# Mutating a minibinder against aspartyl/glutamyl-tRNA amidotransferase subunit B

The target was aspartyl/glutamyl-tRNA amidotransferase subunit B from Actinomycetes.

Target sequence: MSESATLVVEVHVPLTPDTEVAEGESRFPWIESLVEFTTELDEAGDIFVVEEGDVFNDAYVIVITGADESTLTGIANRVANLPGIPTGVFAVVTDSDAEELGQGTTIEIS

Starting minibinder sequence: NAEKRRKYYRRLAGYRLQEFNKRVKRVLRENGASKRDIRKYRRQLRKIRRKIRRRARRHPFTEGEEEALEEIMEEAREEFEEIVEEFLNQ

Predicted structure:
């Protein structure tokens, strides 16, 4: 119903199994850091987190909006550089009218 | 398929929460909220958004999807309005 779709970026972080997991550690400890990072940006008003924690095609996906494309894709690059983030991070540039995750222009980040 | 539709409605809830969030922040700013005030209320607003997103994630959206979404968003609206009222009454 909107006059135009809202620009959206999906940040896909592969759920690559860690072969070494210490007692008491989560299998994907970087998820907490990822969530905290995007939460701080949302609280600062720099972006808006639409969805967090959805699993799609063996990736943990965070959906962000509220900024221009260069800003949102730059944030995907910053995600890829967070400590412990596996390789293979990519962004999907899409919009609020997309019915499924992964529909849009894929940008390799790492 | 049903899973694709359910995920779609969950994302629609997210977009609706963005609109409510923007409206609340605009009203606060127009009524004299400082940057510090806005940061304080952003934390409260995010807690509401997280709660509503969880409700949307638990919803099956198998039939009556639009009515279900509107019910979820009415809860969100009420909670967001409480934030505005709290600020305006201080």
């Amino acid at each position: 119903m909107s006059e135009s779709a809202t620009l959206v970026v999906e940040v896909h972080v592969p759920l690559t199994p860690d072969t070494e997991v210490a007692e008491g550690e989560s299998r994907f400890p970087w998820i907490e850091s990822l969530v905290e990072f995007t939460t701080e940006l949302d609280e600062a008003g720099d972006i808006f987190v639409v969805e967090e924690g959805d699993v799609f095609n063996d990736a943990y996906v965070i959906v962000i909006t509220g900024a221009d494309e260069s800003t949102l894709t730059g944030i995907a690059n910053r995600v890829a550089n967070l400590p412990g983030i596996p390789t293979g991070v990519f962004a999907v540039v899409t919009d609020s009218d997309a019915e499924e995750l992964g529909q849009g222009t894929t940008i390799e980040i790492s | 398929n049903a899973e694709k539709r359910r995920k779609y409605y969950r994302r629609l809830a997210g977009y609706r929460l963005q609109e409510f969030n923007k409206r609340v922040k605009r009203v606060l700013r127009e009524n004299g909220a400082s940057k510090r005030d806005i940061r304080k209320y952003r934390r409260q607003l995010r807690k509401i958004r997280r709660k509503i997103r969880r409700r949307a994630r638990r919803h099956p959206f198998t039939e009556g999807e639009e009515e279900a979404l509107e019910e979820i968003m009415e809860e969100a609206r009420e909670e967001f309005e409480e934030i505005v009222e709290e600020f305006l009454n201080q």

All structures and binding effects described here were predicted by computation, and none was measured.

## 1. R11D

Carrying R11D, the binder was predicted to bind far worse than the starting sequence. In the binder's first helix, Arg11 had hydrogen-bonded to the backbone of target Ala98 and Glu99 and rested against Glu100 and Leu101. The mutant could not be placed reliably on the target and was discarded. Aspartate cannot donate those hydrogen bonds, and its negative charge probably suited this acidic loop poorly.

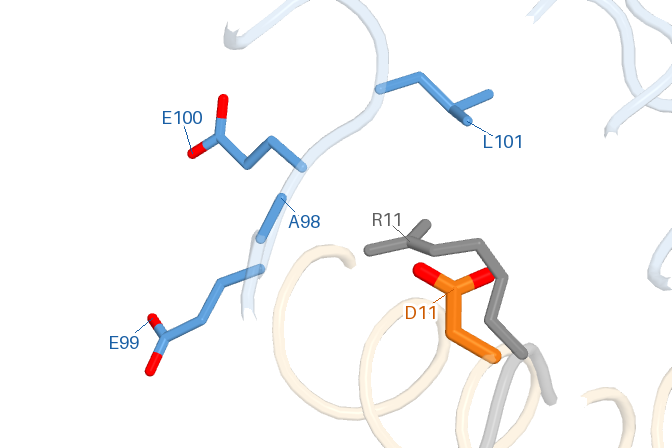
R11D laid onto the parent's pose, with the old side chain in gray, the new one in orange, and target Ala98, Glu99, Glu100 and Leu101 in blue. Each close-up shows one of several predicted models, with close polar atoms joined by dashes; only those that persist from model to model count as bonds in the text.

## 2. Q18R

For Q18R, the prediction was essentially no change in binding. Binder Gln18, in the first helix, had lain against target Phe48. Arginine kept that contact and reached Thr65, while binder Arg42 picked up target Gly45. The added contacts brought no evident benefit, and the parent sequence was retained.

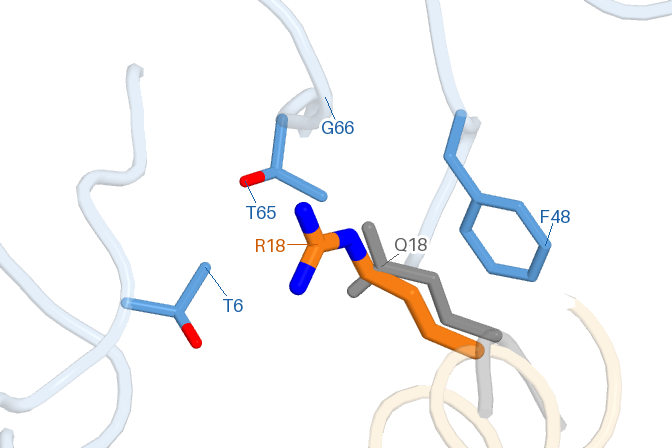
Q18R beside target Thr6, Phe48, Thr65 and Gly66.

## 3. K25N

The mutation modeled next was K25N, and it appeared to leave binding unaffected. Lys25, in the binder's first helix, had only grazed target Gly45, and asparagine found no lasting partner. Binder Arg11 also slipped off target Leu101. Position 25 seemed peripheral, and the mutation was not kept.

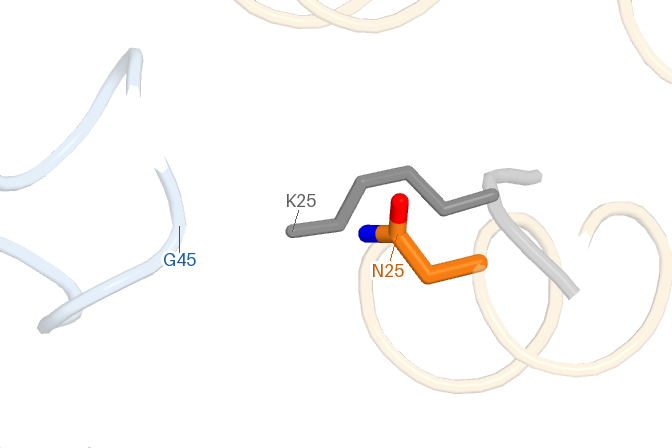
K25N near target Gly45.

## 4. R43H

In simulations of the complex, the R43H mutant was predicted to bind about as favorably as the parent sequence. Arg43, in the binder's second helix, had formed a salt bridge with Glu43 on a target helix, which histidine scarcely reached. That bridge appeared dispensable in this setting, and the parent sequence stayed as it was.

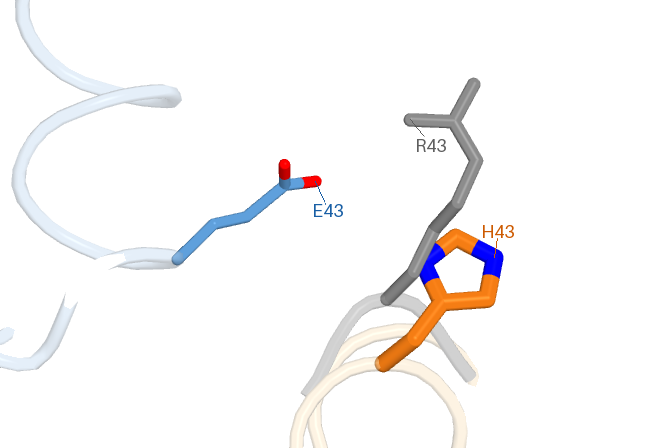
The binder's R43H mutation with target Glu43.

## 5. R50K

With R50K, the binder improved on the parent sequence in predicted binding. Arg50, in the second helix, had made a salt bridge with Glu52 in a target loop, whereas lysine only brushed it. Lysine keeps the positive charge on a shorter side chain, but the contacts did not explain the gain. R50K was carried forward.

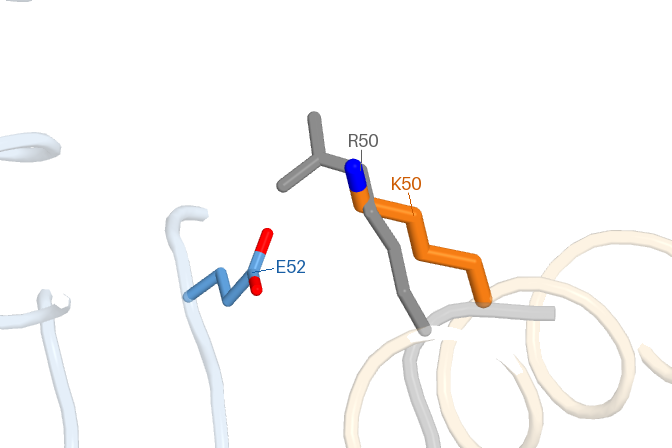
R50K next to target Glu52.

## 6. R43Y

The prediction for R43Y was reduced binding. In the new parent sequence, binder Arg43 both lay against target Glu43 and paired with its charge, while tyrosine made no persistent contact. Since histidine had been tolerated, the lost charge was unlikely to be the whole explanation. Tyrosine's bulk or the R50K background may have mattered. The mutant was set aside.

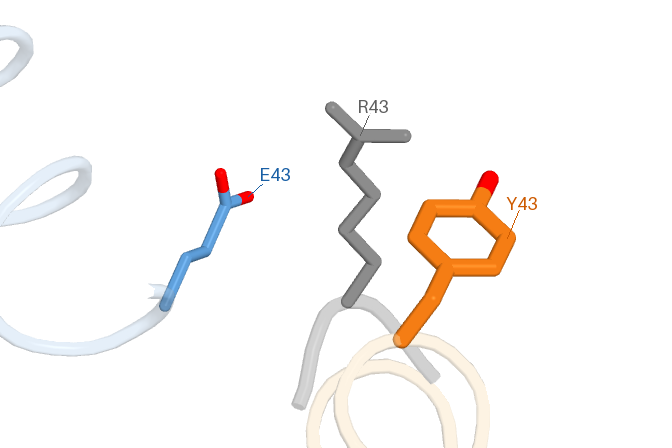
The binder's R43Y mutation with target Glu43.

## 7. Y15F+R39M

Modeled together, Y15F+R39M appeared to impair binding, and neither was kept. In the binder's first helix, Phe15 sat against target Val8, Val50 and Ser96 just as tyrosine had. In the second, Met39 gave up arginine's salt bridges to target Glu40 and Glu43.

Elsewhere, binder Arg43 lost its bridge to target Glu43, and binder Arg11 exchanged its hydrogen bond to the target's Glu99 backbone for a bridge to Glu10. The missing hydroxyl, the missing charge or both could have been responsible.

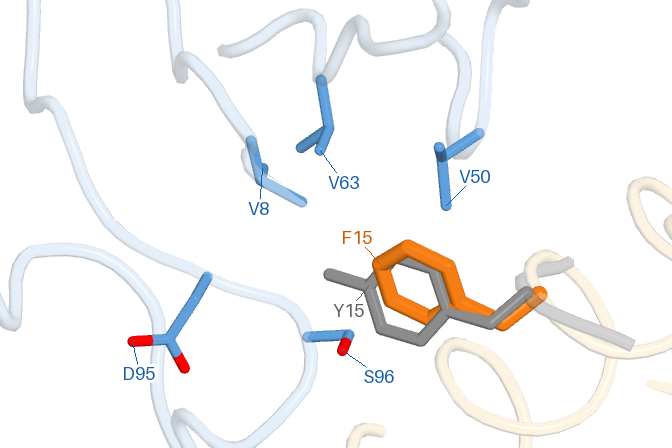
Y15F among target Val8, Val50, Val63, Asp95 and Ser96.

## 8. R10N+R39M+R46Q+R49I

In simulations, the R10N+R39M+R46Q+R49I mutant was predicted to bind far less favorably than the parent sequence. Each replaced arginine had formed salt bridges: binder Arg10 with target Glu51 and Asp54, binder Arg39 with target Glu40 and Glu43, and binder Arg46 and Arg49 with target Glu52. Arg49 had also hydrogen-bonded to the target's Val49 backbone.

No dependable arrangement of the complex emerged, and the mutant was dropped. Removing so much positive charge opposite an acidic surface was the likely cause, though no single mutation could be blamed.

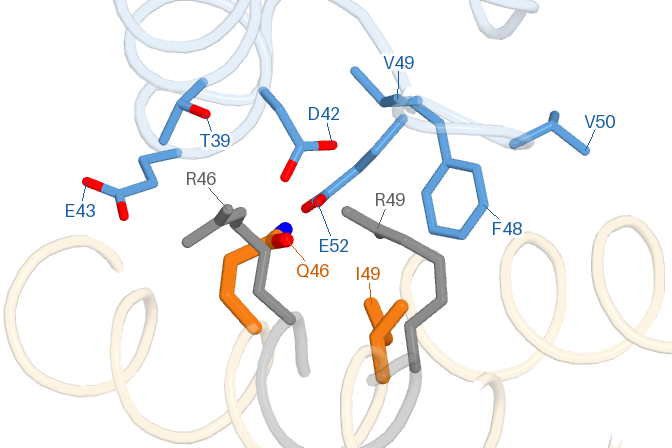
R46Q and R49I laid onto the parent's pose, with target residues including Thr39, Glu43, Val49 and Glu52.

## 9. K7A+Y15F

Carrying K7A+Y15F, the binder was predicted to bind less well than the parent sequence, which was retained. Alanine removed the packing and salt bridge between Lys7, in the binder's first helix, and target Asp54. Binder Phe15 again preserved the ring's contacts, and Arg11 again traded the target's Glu99 backbone for Glu10. That shift in both Y15F mutants hinted that the hydroxyl influenced nearby Arg11, although neither mutant isolated it.

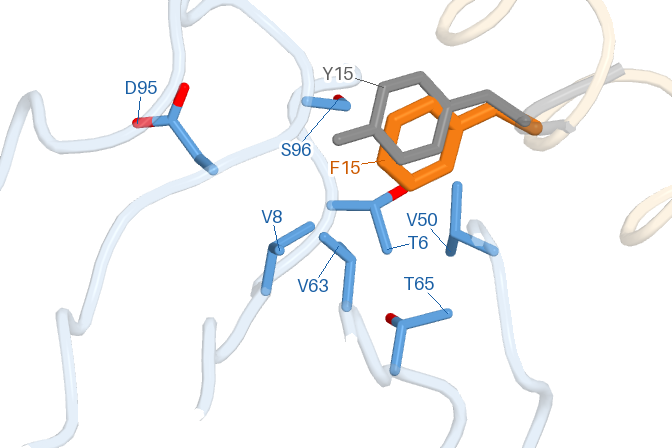
Y15F with target residues including Val8, Val50, Thr65 and Ser96.

## 10. Y8G

For Y8G, the computed outcome was weaker binding. Binder Tyr8 had leaned on target Glu99. Glycine lost that contact, and binder Arg11 lost its hydrogen bond to the same residue's backbone. A side chain here may have helped hold the target loop, and glycine may also have loosened the binder's first helix. The mutation was rejected.

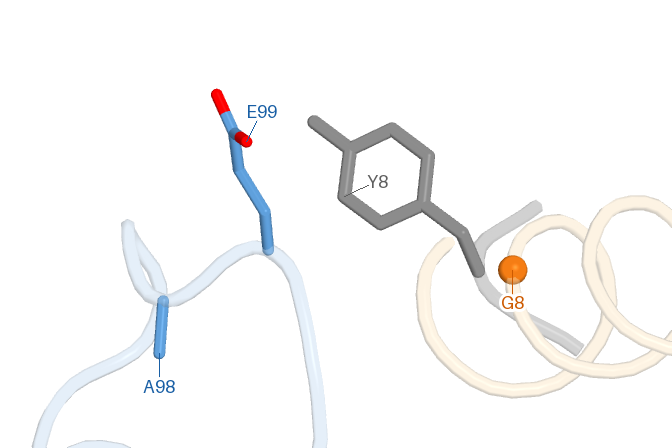
Y8G beside target Ala98 and Glu99.

## 11. R11Y

When R11Y was modeled, it appeared to impair binding severely. Binder Arg11 had hydrogen-bonded to the backbone of target Glu99 and lain against Leu101, but the mutant had no trustworthy placement and was discarded. With both an acid and a neutral aromatic faring badly, the position seemed to depend on arginine's combination of reach, positive charge and hydrogen-bond donors.

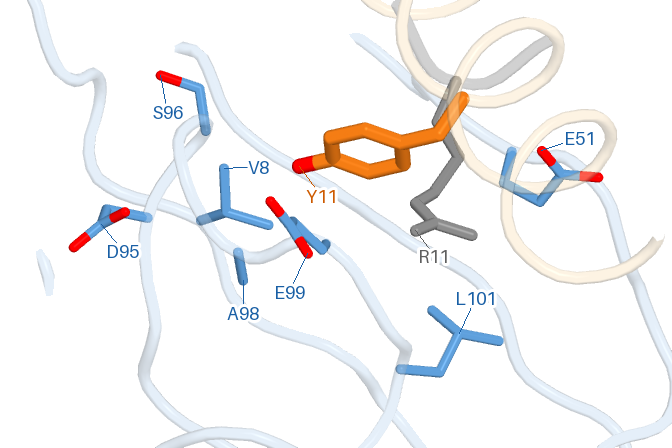
R11Y laid onto the parent's pose, with target residues including Ala98, Glu99 and Leu101.

## 12. R42N+R43N

In simulations of the complex, the R42N+R43N mutant was predicted to bind less favorably than the parent sequence. Arg42, in the binder's second helix, had formed a salt bridge with target Asp42 and hydrogen bonds to the backbone of Asp42 and Ile47. Binder Arg43 had paired with target Glu43. Neither asparagine held on to the target, and binder Arg46 lost its bridge to target Glu52. Short, neutral side chains probably served this acidic helix poorly, and the pair was not kept.

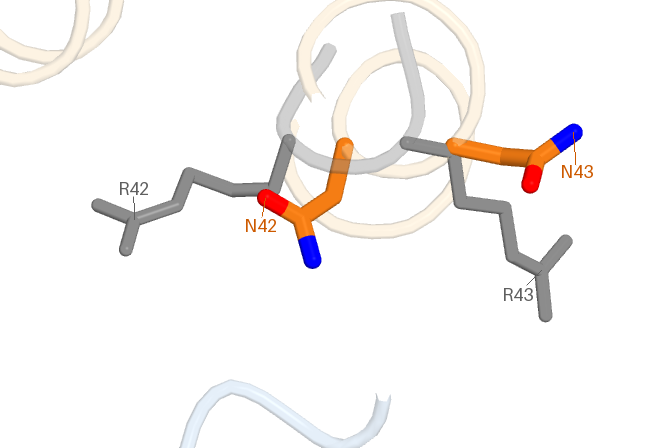
R42N+R43N with the parent binder laid onto the mutant's pose, and no target residue near enough to draw.

## 13. Q18Y

Bearing Q18Y, the binder was predicted to bind better than the parent sequence. Where glutamine had met only target Phe48, Tyr18 also covered Thr6, Thr65 and Gly66. Binder Arg42 gained contact with target Gly45, while binder Arg46 let go of target Thr39 and Glu52.

Arginine at position 18 had earlier reached Thr65 without benefit, so a broad, flat ring probably fitted this uncharged patch better than a flexible, charged chain. Q18Y joined R50K in the parent sequence.

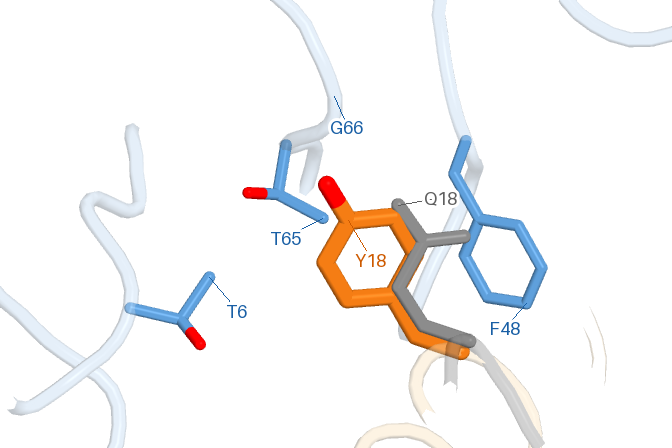
Q18Y beside target Thr6, Phe48, Thr65 and Gly66.

## 14. R46F+G64N

The prediction for R46F+G64N was enhanced binding. Binder Arg46, in the second helix, had by now formed a salt bridge with target Glu43. Phenylalanine gave that up and lay across Thr39, Asp42 and Glu43, suggesting that even an acidic helix offers surface for a ring. Binder Arg53 gained a bridge to target Asp42, and binder Arg57 a hydrogen bond to the target's Gly53 backbone.

Position 64, in a binder loop, had no stable target contact before or after, but an indirect contribution could not be excluded. Both mutations were carried forward.

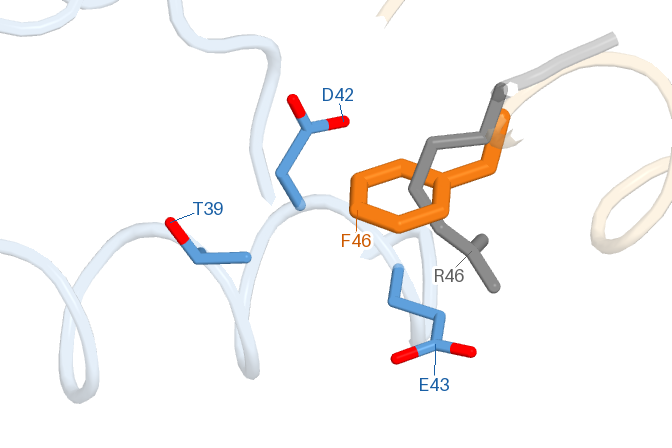
R46F with target Thr39, Asp42 and Glu43.

## 15. Y8R+K22E+R49K+R53M

The combination modeled here was Y8R+K22E+R49K+R53M, and it appeared to enhance binding. In the binder's second helix, Lys49 kept arginine's contacts with target Asp42 and Phe48 and took over the hydrogen bond to the Val49 backbone from binder Arg53. Met53 lost the bridge to target Asp42 and only skimmed Val50.

In the first helix, Arg8 made only slight contact with target Glu99, position 22 remained without a partner, and Arg10 lost its bridge to target Asp54. Less crowding of positive charges around target Asp42 may have helped, but the effects could not be separated. All four mutations entered the parent sequence.

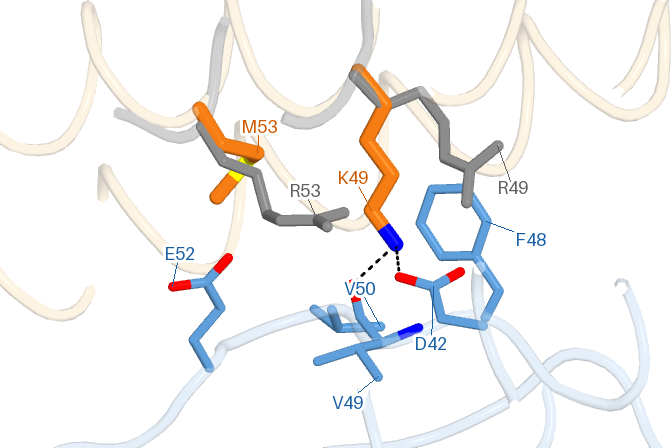
R49K and R53M with target Asp42, Phe48, Val49, Val50 and Glu52.

## 16. K7A

In simulations, the K7A mutant was predicted to bind about as favorably as the parent sequence and was not adopted. Binder Lys7 had formed a salt bridge with target Asp54 and a hydrogen bond to the Val55 backbone. Alanine hardly reached Asp54, but binder Arg10 gained bridges to target Glu51 and Asp54, plausibly compensating. This pointed toward Y15F as the liability in K7A+Y15F, although the background had since changed.

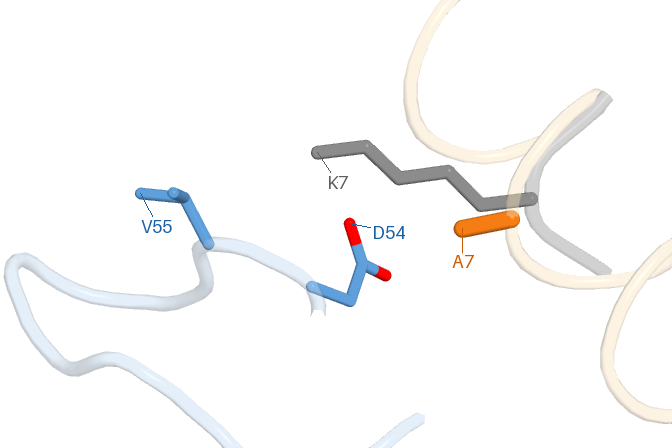
K7A near target Asp54 and Val55.

## The resulting design

The best design was mutant 15, which carried Y8R+Q18Y+K22E+R46F+R49K+R50K+R53M+G64N relative to the start. It was predicted to bind far better than the starting sequence, with a confidently modeled interface.

Final sequence: NAEKRRKRYRRLAGYRLYEFNERVKRVLRENGASKRDIRKYRRQLFKIKKKIMRRARRHPFTENEEEALEEIMEEAREEFEEIVEEFLNQ

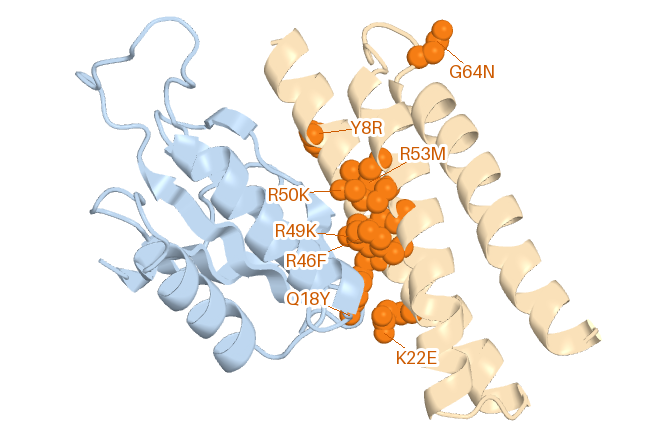
The final complex, with the target in pale blue, the binder in pale orange and the side chains that differ from the start as orange spheres.

## What the predictions favored

The predictions favored a positively charged binder face with aromatic rings at selected sites. On the first helix, they favored arginine at 11, reaching the backbone of the target's Glu99 loop, and tyrosine at 18, covering the patch around target Phe48 and Thr65. Tyrosine also seemed preferable at 15, against target Val8 and Val50, although Y15F was never tried alone. Binder Lys4 and Lys7 paired with target Glu100 and Asp54, and binder Asn21 rested on target Phe48.

On the second helix, lysine was preferred over arginine at 50, opposite target Glu52. Binder Phe46 against the target's acidic helix and binder Lys49 at target Asp42 each belonged to a favorable combination. Binder Arg42 lay against target Ala44, and binder Arg57 bridged to target Glu51.

The predictions argued most strongly against replacing binder Arg11 or neutralizing many salt-bridging arginines at once. They also disfavored glycine at 8, tyrosine at 43 and paired asparagines at 42 and 43. Individual salt bridges could sometimes be spared, apparently as long as the face as a whole still complemented the target's negative charge.